Designing a minibinder against a Bacteroides glycosyltransferase

The target is a glycosyltransferase family 2 protein from Bacteroides.

Target sequence: MMNDTLSPLVSIIICVYNGEKYLERCLQSAMSQSYKNIEIIVVNDGSMDNTPVIIENYVKLDCRIIVINKQNGGISEARRIGVNRARGKYIQYLDCDDVLMSNAIGCLVNRAEETQADVVVAPFFFCEDGGRKESDCMEFEQMSGIEYLKCILCSRAYWAMWTKFHLRSLYDEGIERLGISFGEDVALSTQILVRSGKVVSINTPILDYYVYSSSVSHDLGESIS

Starting binder: MKKFTKKEAEEQLDKLMDLIDEKSGGKDTEEIKKLKKVLEEQKEKILSKYDDDELIDQERDFFFVYYVLQAVAPSEYFDLLRNFMKDVLFN

Predicted structure:
């Protein structure tokens, strides 16, 4: 089938803990993607609020949603479980309080397939107090994962994993888990990027990143400014 | 960029240890003792991967050292670690 490679499966991984305020719009954004060949893996990290009820309702609406319930153990473990379940050619992380643009996955897949890249990086919007500002992102044709890591060290790019659409096969060597709240994106980004021969960019913002007064919404790892 | 031999990598990691000592002023907390211990363990790990005359996989190995040390270092050491990485990767 000539076209099967032109419509690869994408795994969107949403890890959630006590997400009742924002999970619904997050799920709706994943479900409403113009690119249809997706699975939506929701890892519920032991939520104690209304999150499980929200997830149950949405599972009934979309058969592409896959739920994994676990005891609270933190984002590193939740991501490991989500990736272990994933079957897509590509991984996209999505934080439970953020919203994907409707064309996000399609743009990312098109660029990845056109270039045969291991990683596609994309801009996003900072959303706060009714305002919206596009992230400062480099435009480039390609570079190695090591070169991209050097850009992050120089504050020209972001540590956050949801900025990086990437091949699931990059996990085949395994991921060392450090079990810390700060630096999880540093450890994961480093391990994925050192294995990446080809990183490319797009100029289309892929998601709204909401800035709240909570510490969770400020976990970008690094800013350019 | 000049790639490091095994011995040159050892010298750079020993330089990092000296920088940590200088910053602590000889007043090692339990956190700093752990940081130094982890650095020695990572140094030994790198040195065991290679024959004496072999060039190391400098970028991969030093990024692994970096993220492991970040996991245990007190936050006031983060700039020191980042600057060290810049020195070894941008020379």
């Amino acid at each position: 089938m000539m076209n099967d490679t032109l419509s690869p499966l994408v795994s969107i991984i949403i890890c959630v803990y006590n997400g009742e305020k924002y999970l619904e719009r997050c799920l709706q954004s994943a479900m409403s993607q113009s690119y249809k060949n997706i699975e939506i893996i929701v890892v519920n990290d032991g939520s104690m609020d209304n999150t499980p009820v929200i997830i149950e309702n949405y599972v009934k609406l979309d058969c592409r949603i896959i739920v994994i319930n676990k005891q609270n153990g933190g984002i590193s473990e939740a991501r490991r479980i989500g990736v272990n379940r994933a079957r897509g050619k590509y991984i996209q992380y999505l934080d439970c309080d953020d919203v994907l643009m409707s064309n996000a996955i399609g743009c990312l897949v098109n660029r990845a397939e056109e270039t045969q890249a291991d990683v596609v990086v994309a801009p996003f919007f900072f959303c706060e107090d009714g305002g919206r500002k596009e992230s400062d992102c480099m435009e480039f044709e390609q570079m190695s994962g090591i070169e991209y890591l050097k850009c992050i060290l120089c504050s020209r790019a972001y540590w956050a994993m949801w900025t990086k659409f990437h091949l699931r096969s990059l996990y085949d060597e395994g991921i060392e888990r450090l079990g810390i709240s700060f630096g999880e994106d540093v450890a994961l980004s480093t391990q994925i990027l050192v294995r990446s021969g080809k990183v490319v960019s797009i100029n289309t913002p892929i998601l709204d990143y909401y800035v709240y007064s909570s510490s969770v919404s400020h976990d970008l790892g690094e800013s350019i400014s | 960029m000049k790639k490091f031999t095994k011995k040159e990598a050892e010298e750079q990691l020993d330089k990092l240890m000296d920088l940590i000592d200088e910053k602590s002023g000889g007043k090692d907390t339990e956190e700093i003792k752990k940081l130094k211990k982890v650095l020695e363990e990572q140094k030994e790990k790198i040195l065991s991967k290679y024959d004496d005359d072999e060039l190391i996989d400098q970028e991969r190995d030093f990024f692994f050292v970096y993220y492991v040390l970040q996991a245990v270092a007190p936050s006031e050491y983060f700039d020191l670690l980042r600057n060290f990485m810049k020195d070894v990767l941008f020379n």

All structures and binding effects here are computed, and none has been measured.

Do F63Y, Y66F and R82K make binding stronger or weaker than in the starting design, our first reference? Much weaker, by prediction. In the reference, F63 rests on target I146, L149, L153 and T190, and Y66 on L153 and W159. R82 touches target L153 and forms a salt bridge with E222. The edits are chemically mild, yet the variant cannot be placed reliably, and no single edit can be blamed.

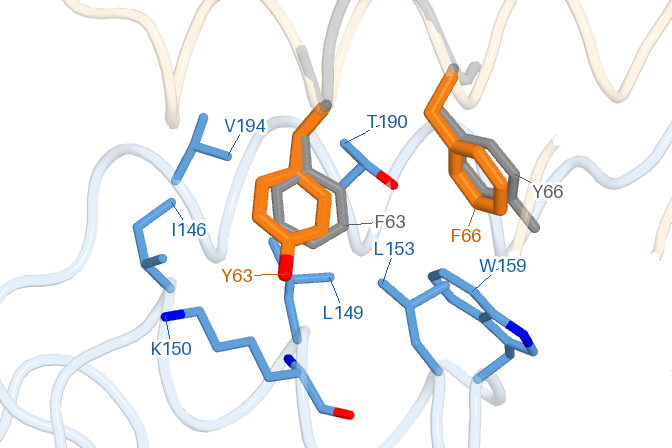
F63Y and Y66F near target L149, L153 and W159, with old side chains gray, new ones orange and target residues blue. Throughout, dashed lines are the polar contacts of just the one model drawn; the discussion ignores those that don't recur across predictions.

Does a binder with R82Y and F90L at least match the reference? No, it is predicted to fall far short, with no dependable pose. Tyrosine lacks arginine's charge, and leucine offers less surface than the F90 ring that covers target K150 and C154. Either change could matter.

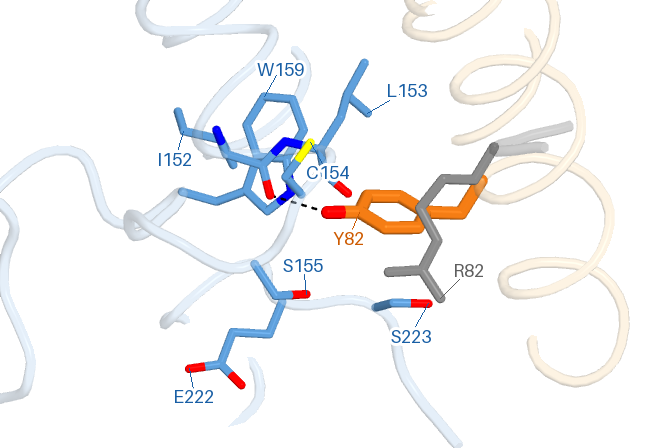
R82Y beside target L153, C154 and E222.

How do F63N and L89I stack up against the reference? Far behind in the model, which finds no convincing placement. L89 only grazes target K150 and L153, while F63 fills a greasy patch. A small, polar asparagine there is the likelier culprit, though the edits are not separated.

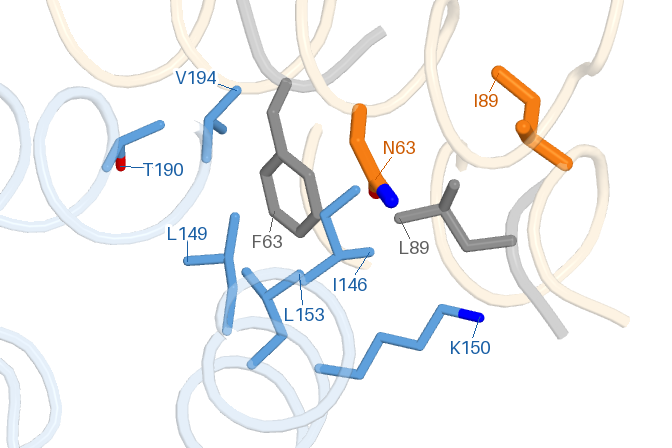
F63N and L89I with target I146, L149, K150 and L153.

Does F78Y damage binding? It doesn't; predicted binding is about level. F78 has no consistent partner here, whereas tyrosine meets target F182, and binder L89 settles against target K150. These contacts bring no clear gain, so the edit is not kept.

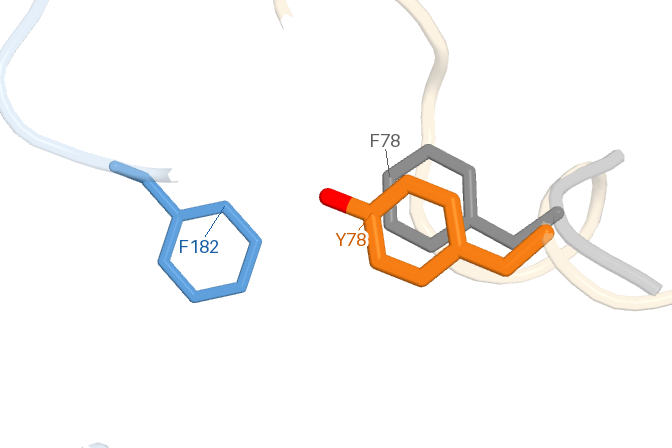
F78Y next to target F182.

Does E59P qualify as an improvement? No, computed binding goes down and the pose becomes uncertain. E59 lies against target I146 and pairs with the positive charge of K150. Proline cannot make that salt bridge and probably also disturbs the binder's third helix.

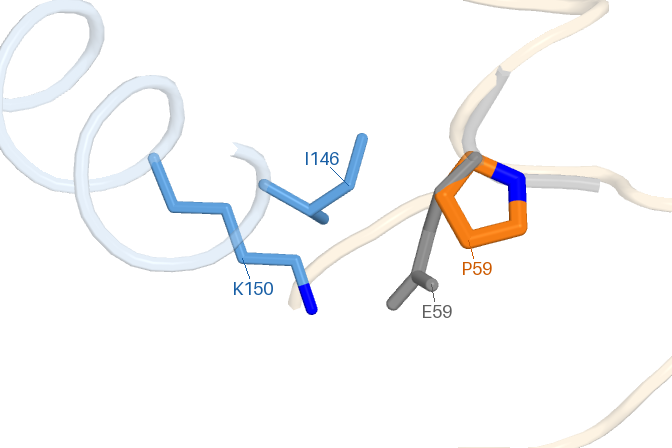
E59P near target I146 and K150, with the variant laid onto the earlier pose.

Compared with the reference, does Y66R improve binding? No, predicted binding declines sharply, leaving no trustworthy pose. Y66 lays its ring against target L153 and W159, a nonpolar surface that likely suits an aromatic side chain better than a flexible, charged one.

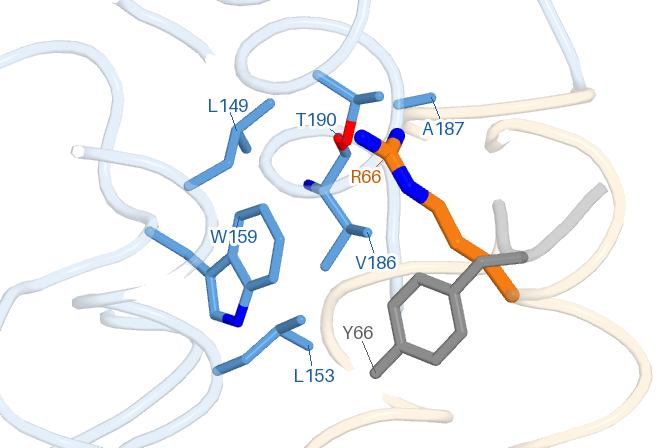
Y66R near target L153 and W159, overlaid on the earlier pose.

Is binding stronger or weaker with Q42E and F64I? Much stronger, the model says. Neither original residue holds a steady contact, nor does E42, and I64 just brushes target T190. Nearby, binder R60 gains a hydrogen bond to the backbone of target V194, loses its salt bridge with E173 and escapes the like charge of R195. Binder K86 reaches target L153, while F63 leaves T190. The smaller I64 may let the helix seat better, but the contacts do not clearly explain so large a gain. Both edits enter the reference.

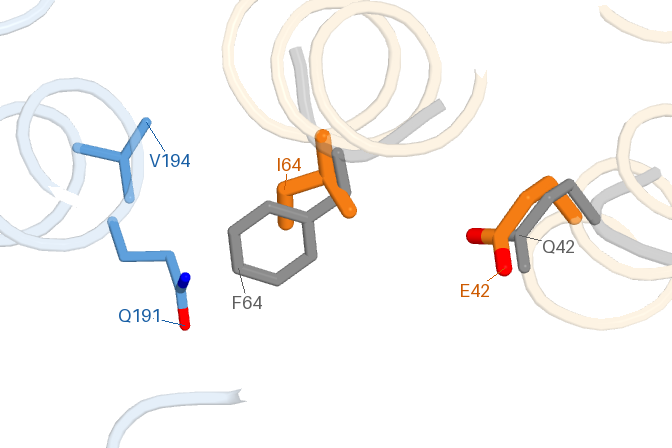
F64I and Q42E, with target Q191 and V194.

Can Y66G, Y67R and L89E hold the level of this new reference? No, they are expected to fall far below it, and no reliable pose emerges. Glycine strips away the ring that now touches target L153, W159 and V186. Y67 hydrogen-bonds to target E176 and Q191 and lies across L178, V186, A187 and T190. Arginine brings charge to that largely nonpolar patch, as E89 would near target L153. Their separate effects are unknown.

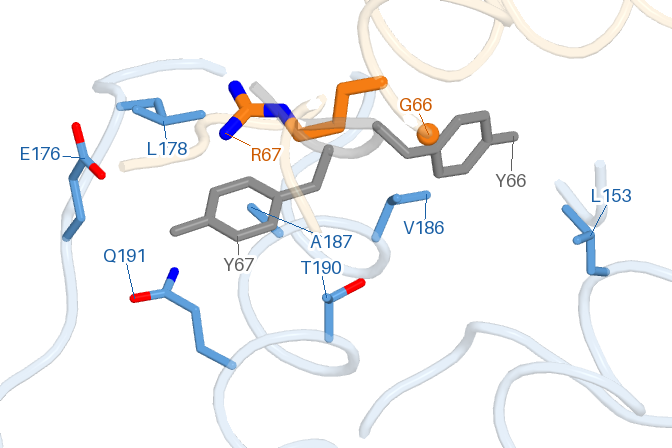
Y67R and Y66G on the earlier pose, near target L153, L178, V186 and Q191.

Where does R82W stand against the reference? Far behind in predicted binding, without a credible pose. In this reference R82 leans on target L153 but has no salt bridge, so a lost ion pair is not the explanation. Together with the lysine and tyrosine variants, this suggests that arginine's particular reach and shape matter.

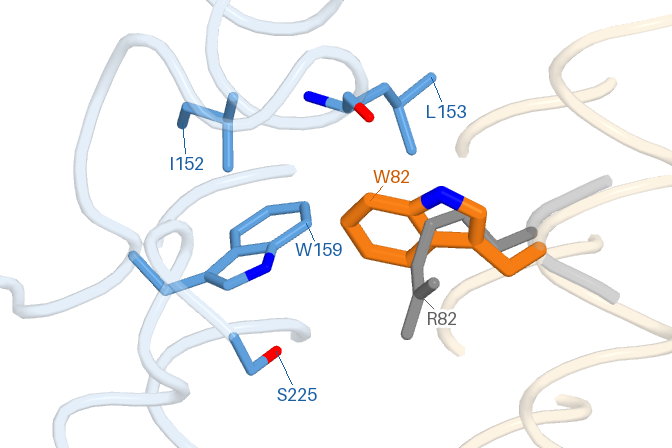
R82W beside target I152, L153 and W159.

Do E59Y, R60Q and Q70M harm binding? They do, severely, in the prediction, and the binder's position is unresolved. The edits remove E59's salt bridge with target K150, shorten the R60 side chain that reaches the V194 backbone, and make residue 70 greasier beside V186. The first two look costly, though neither is isolated here.

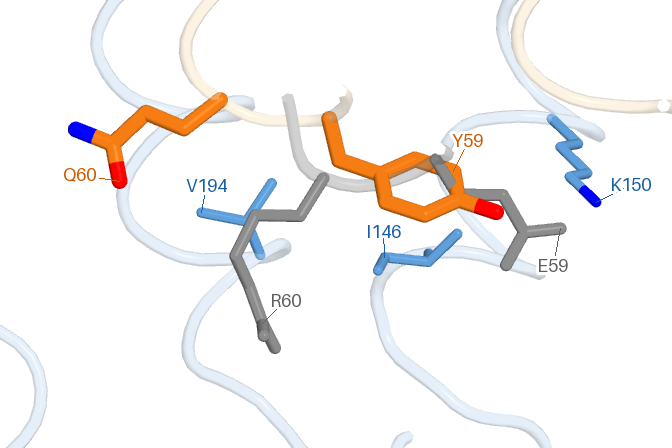
E59Y and R60Q with target I146, K150 and V194.

Do F63R, Y66W and L89F count as a gain? No, modelled binding drops steeply, with no well-defined pose. Arginine replaces a ring seated on target L149, K150 and L153, putting positive charge near a lysine. The other edits add bulk around target L153, so both repulsion and crowding are plausible.

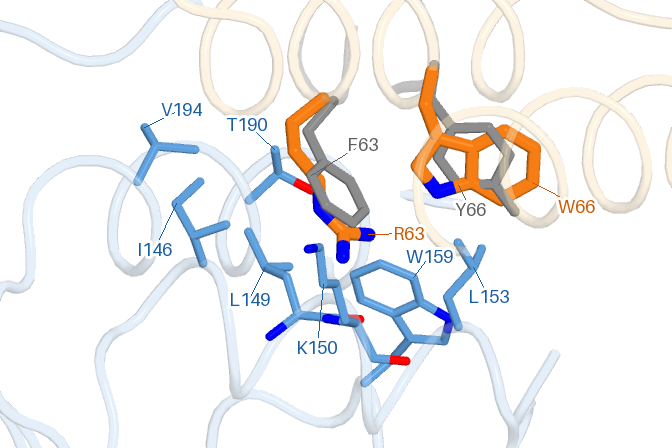
F63R and Y66W near target L149, K150, L153 and W159, superposed on the earlier pose.

Has binding improved with M1A and Q70W? No, it is predicted to decline. Residue 1 stays clear of the target either way. Q70 touches target V186, and tryptophan adds F182 and G183. Binder F63 and L89 gain contacts with target I146 and K150 respectively, while K86 loses L153. More contact is no guarantee of a better fit, and the large ring may nudge the binder out of position.

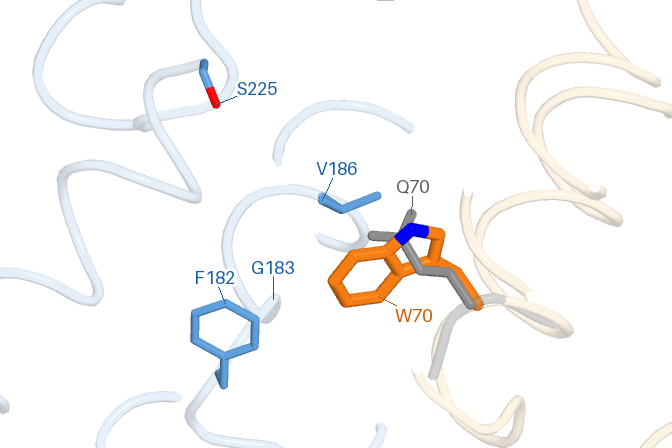
Q70W against target F182, G183 and V186.

Which word fits binding with M1F, R60Q and Q70S, stronger or weaker? Weaker, by a wide computed margin. Residue 1 again finds no partner, and serine still touches target V186, but Q60 loses both the packing and the backbone hydrogen bond at V194. Binder F63 trades target K150 for T190, and R82 bonds to the I152 backbone. Losing the hold on V194 is a plausible cause, although the edits come together.

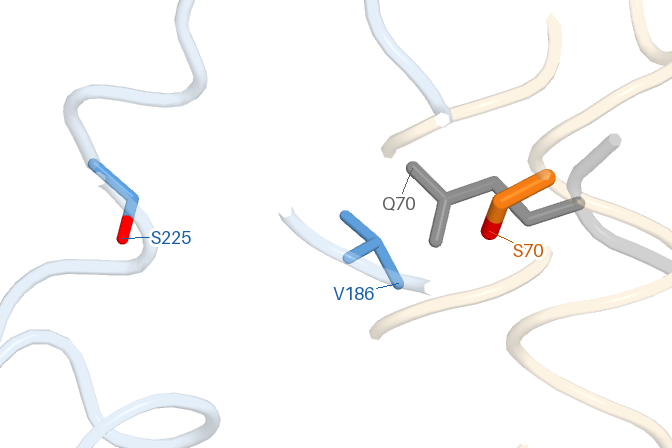
Q70S beside target V186.

Is a variant with R60K, F63L and F78V at least as good as the reference? No, its predicted binding is far poorer. Lysine touches target I146 and V194 but misses the backbone hydrogen bond. L63 only skims the patch that phenylalanine filled, and V78 cannot reach target F182, which F78 touches in this reference. Binder M85 and K86 also lose target L153. Keeping charge or greasiness seems insufficient when side chains get shorter.

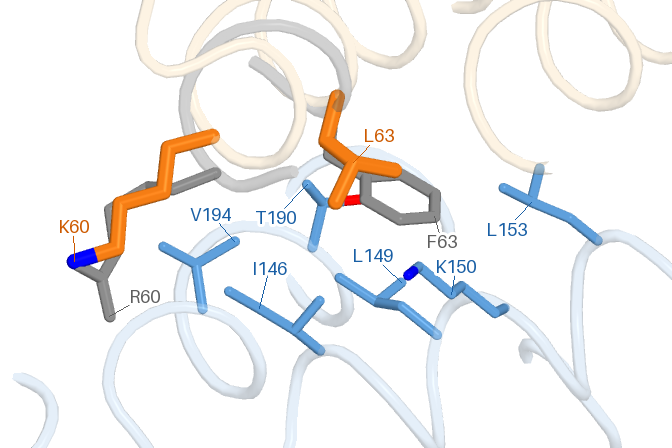
F63L and R60K with target I146, L149, L153 and V194.

How does Y67G compare with the reference? It comes out ahead in the model. Glycine gives up tyrosine's hydrogen bonds to target E176 and Q191 and only lightly touches G183, V186, A187 and T190. The binder shifts, forming salt bridges from K45 to target E176 and from R60 to E173, though R60 nears R195 again. Binder E59 and K86 lose some packing. The tyrosine, for all its contacts, may have obstructed a better seating. Y67G is carried forward.

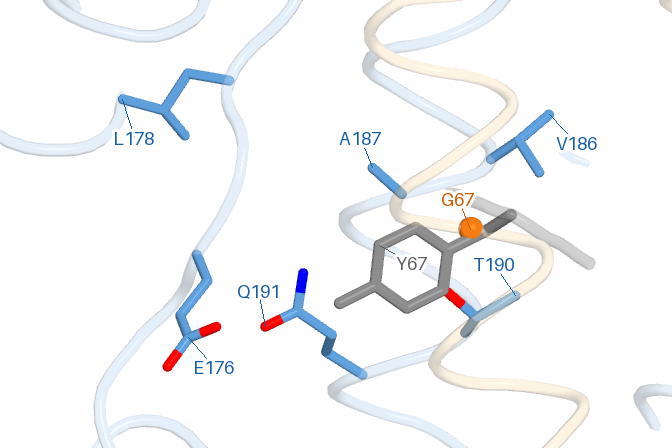
Y67G facing target E176, V186, A187, T190 and Q191.

Do K45R, V68A and Q70M hurt binding? They don't; predicted binding improves. R45 loses lysine's salt bridge with target E176 but also its unfavorable closeness to R177. A68 keeps valine's contact with target R177, and M70 spans F182 and V186, where glutamine touched only V186. Binder E59 and K86 regain packing against target K150 and L153, though E59 nears the like-charged E147. Q70M also appeared in a losing combination, so it cannot take sole credit. All three edits are kept.

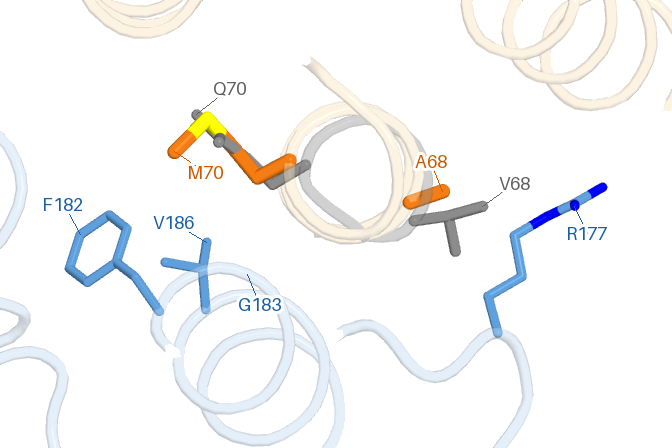
Q70M and V68A with target R177, F182 and V186.

The best design overall carries Q42E, K45R, F64I, Y67G, V68A and Q70M. It has a confidently modelled interface and is predicted to bind far better than the start.

Final binder: MKKFTKKEAEEQLDKLMDLIDEKSGGKDTEEIKKLKKVLEEEKERILSKYDDDELIDQERDFFIVYGALMAVAPSEYFDLLRNFMKDVLFN

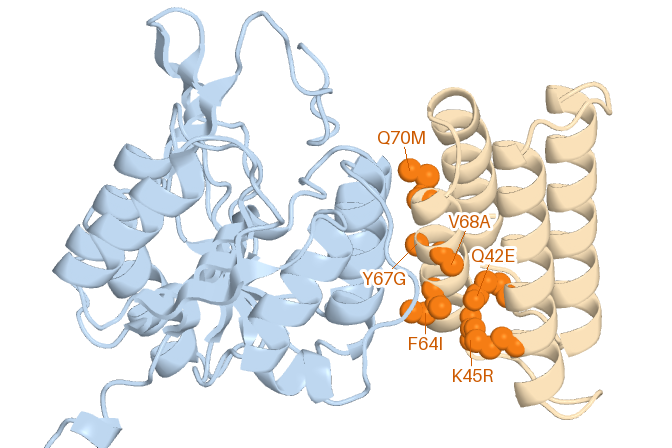
The final complex, with the target pale blue, the binder pale orange and side chains that differ from the start as orange spheres.

For this target, the predictions favor keeping binder F63 and Y66 on the nonpolar surface around target L149, L153 and W159, flanked by M85, K86 and F90 along target K150, L153 and C154. They favor an acid at binder 59 for target K150, and arginines at 60 and 82. In the final model, R60 reaches target E173 and the V194 backbone, while R82 hydrogen-bonds to S155 and the L153 backbone.

Elsewhere, the favored design has less bulk: glycine at 67, isoleucine at 64 against target Q191 and V194, and alanine at 68 beside R177, which also pairs with binder E41 and E42. Binder M70 and F78 cover target F182. The predictions argue against proline at 59, charge at 66 and tryptophan at 82. Less directly, they also discourage small or polar replacements at 63, shorter side chains at 60 and a large ring at 70.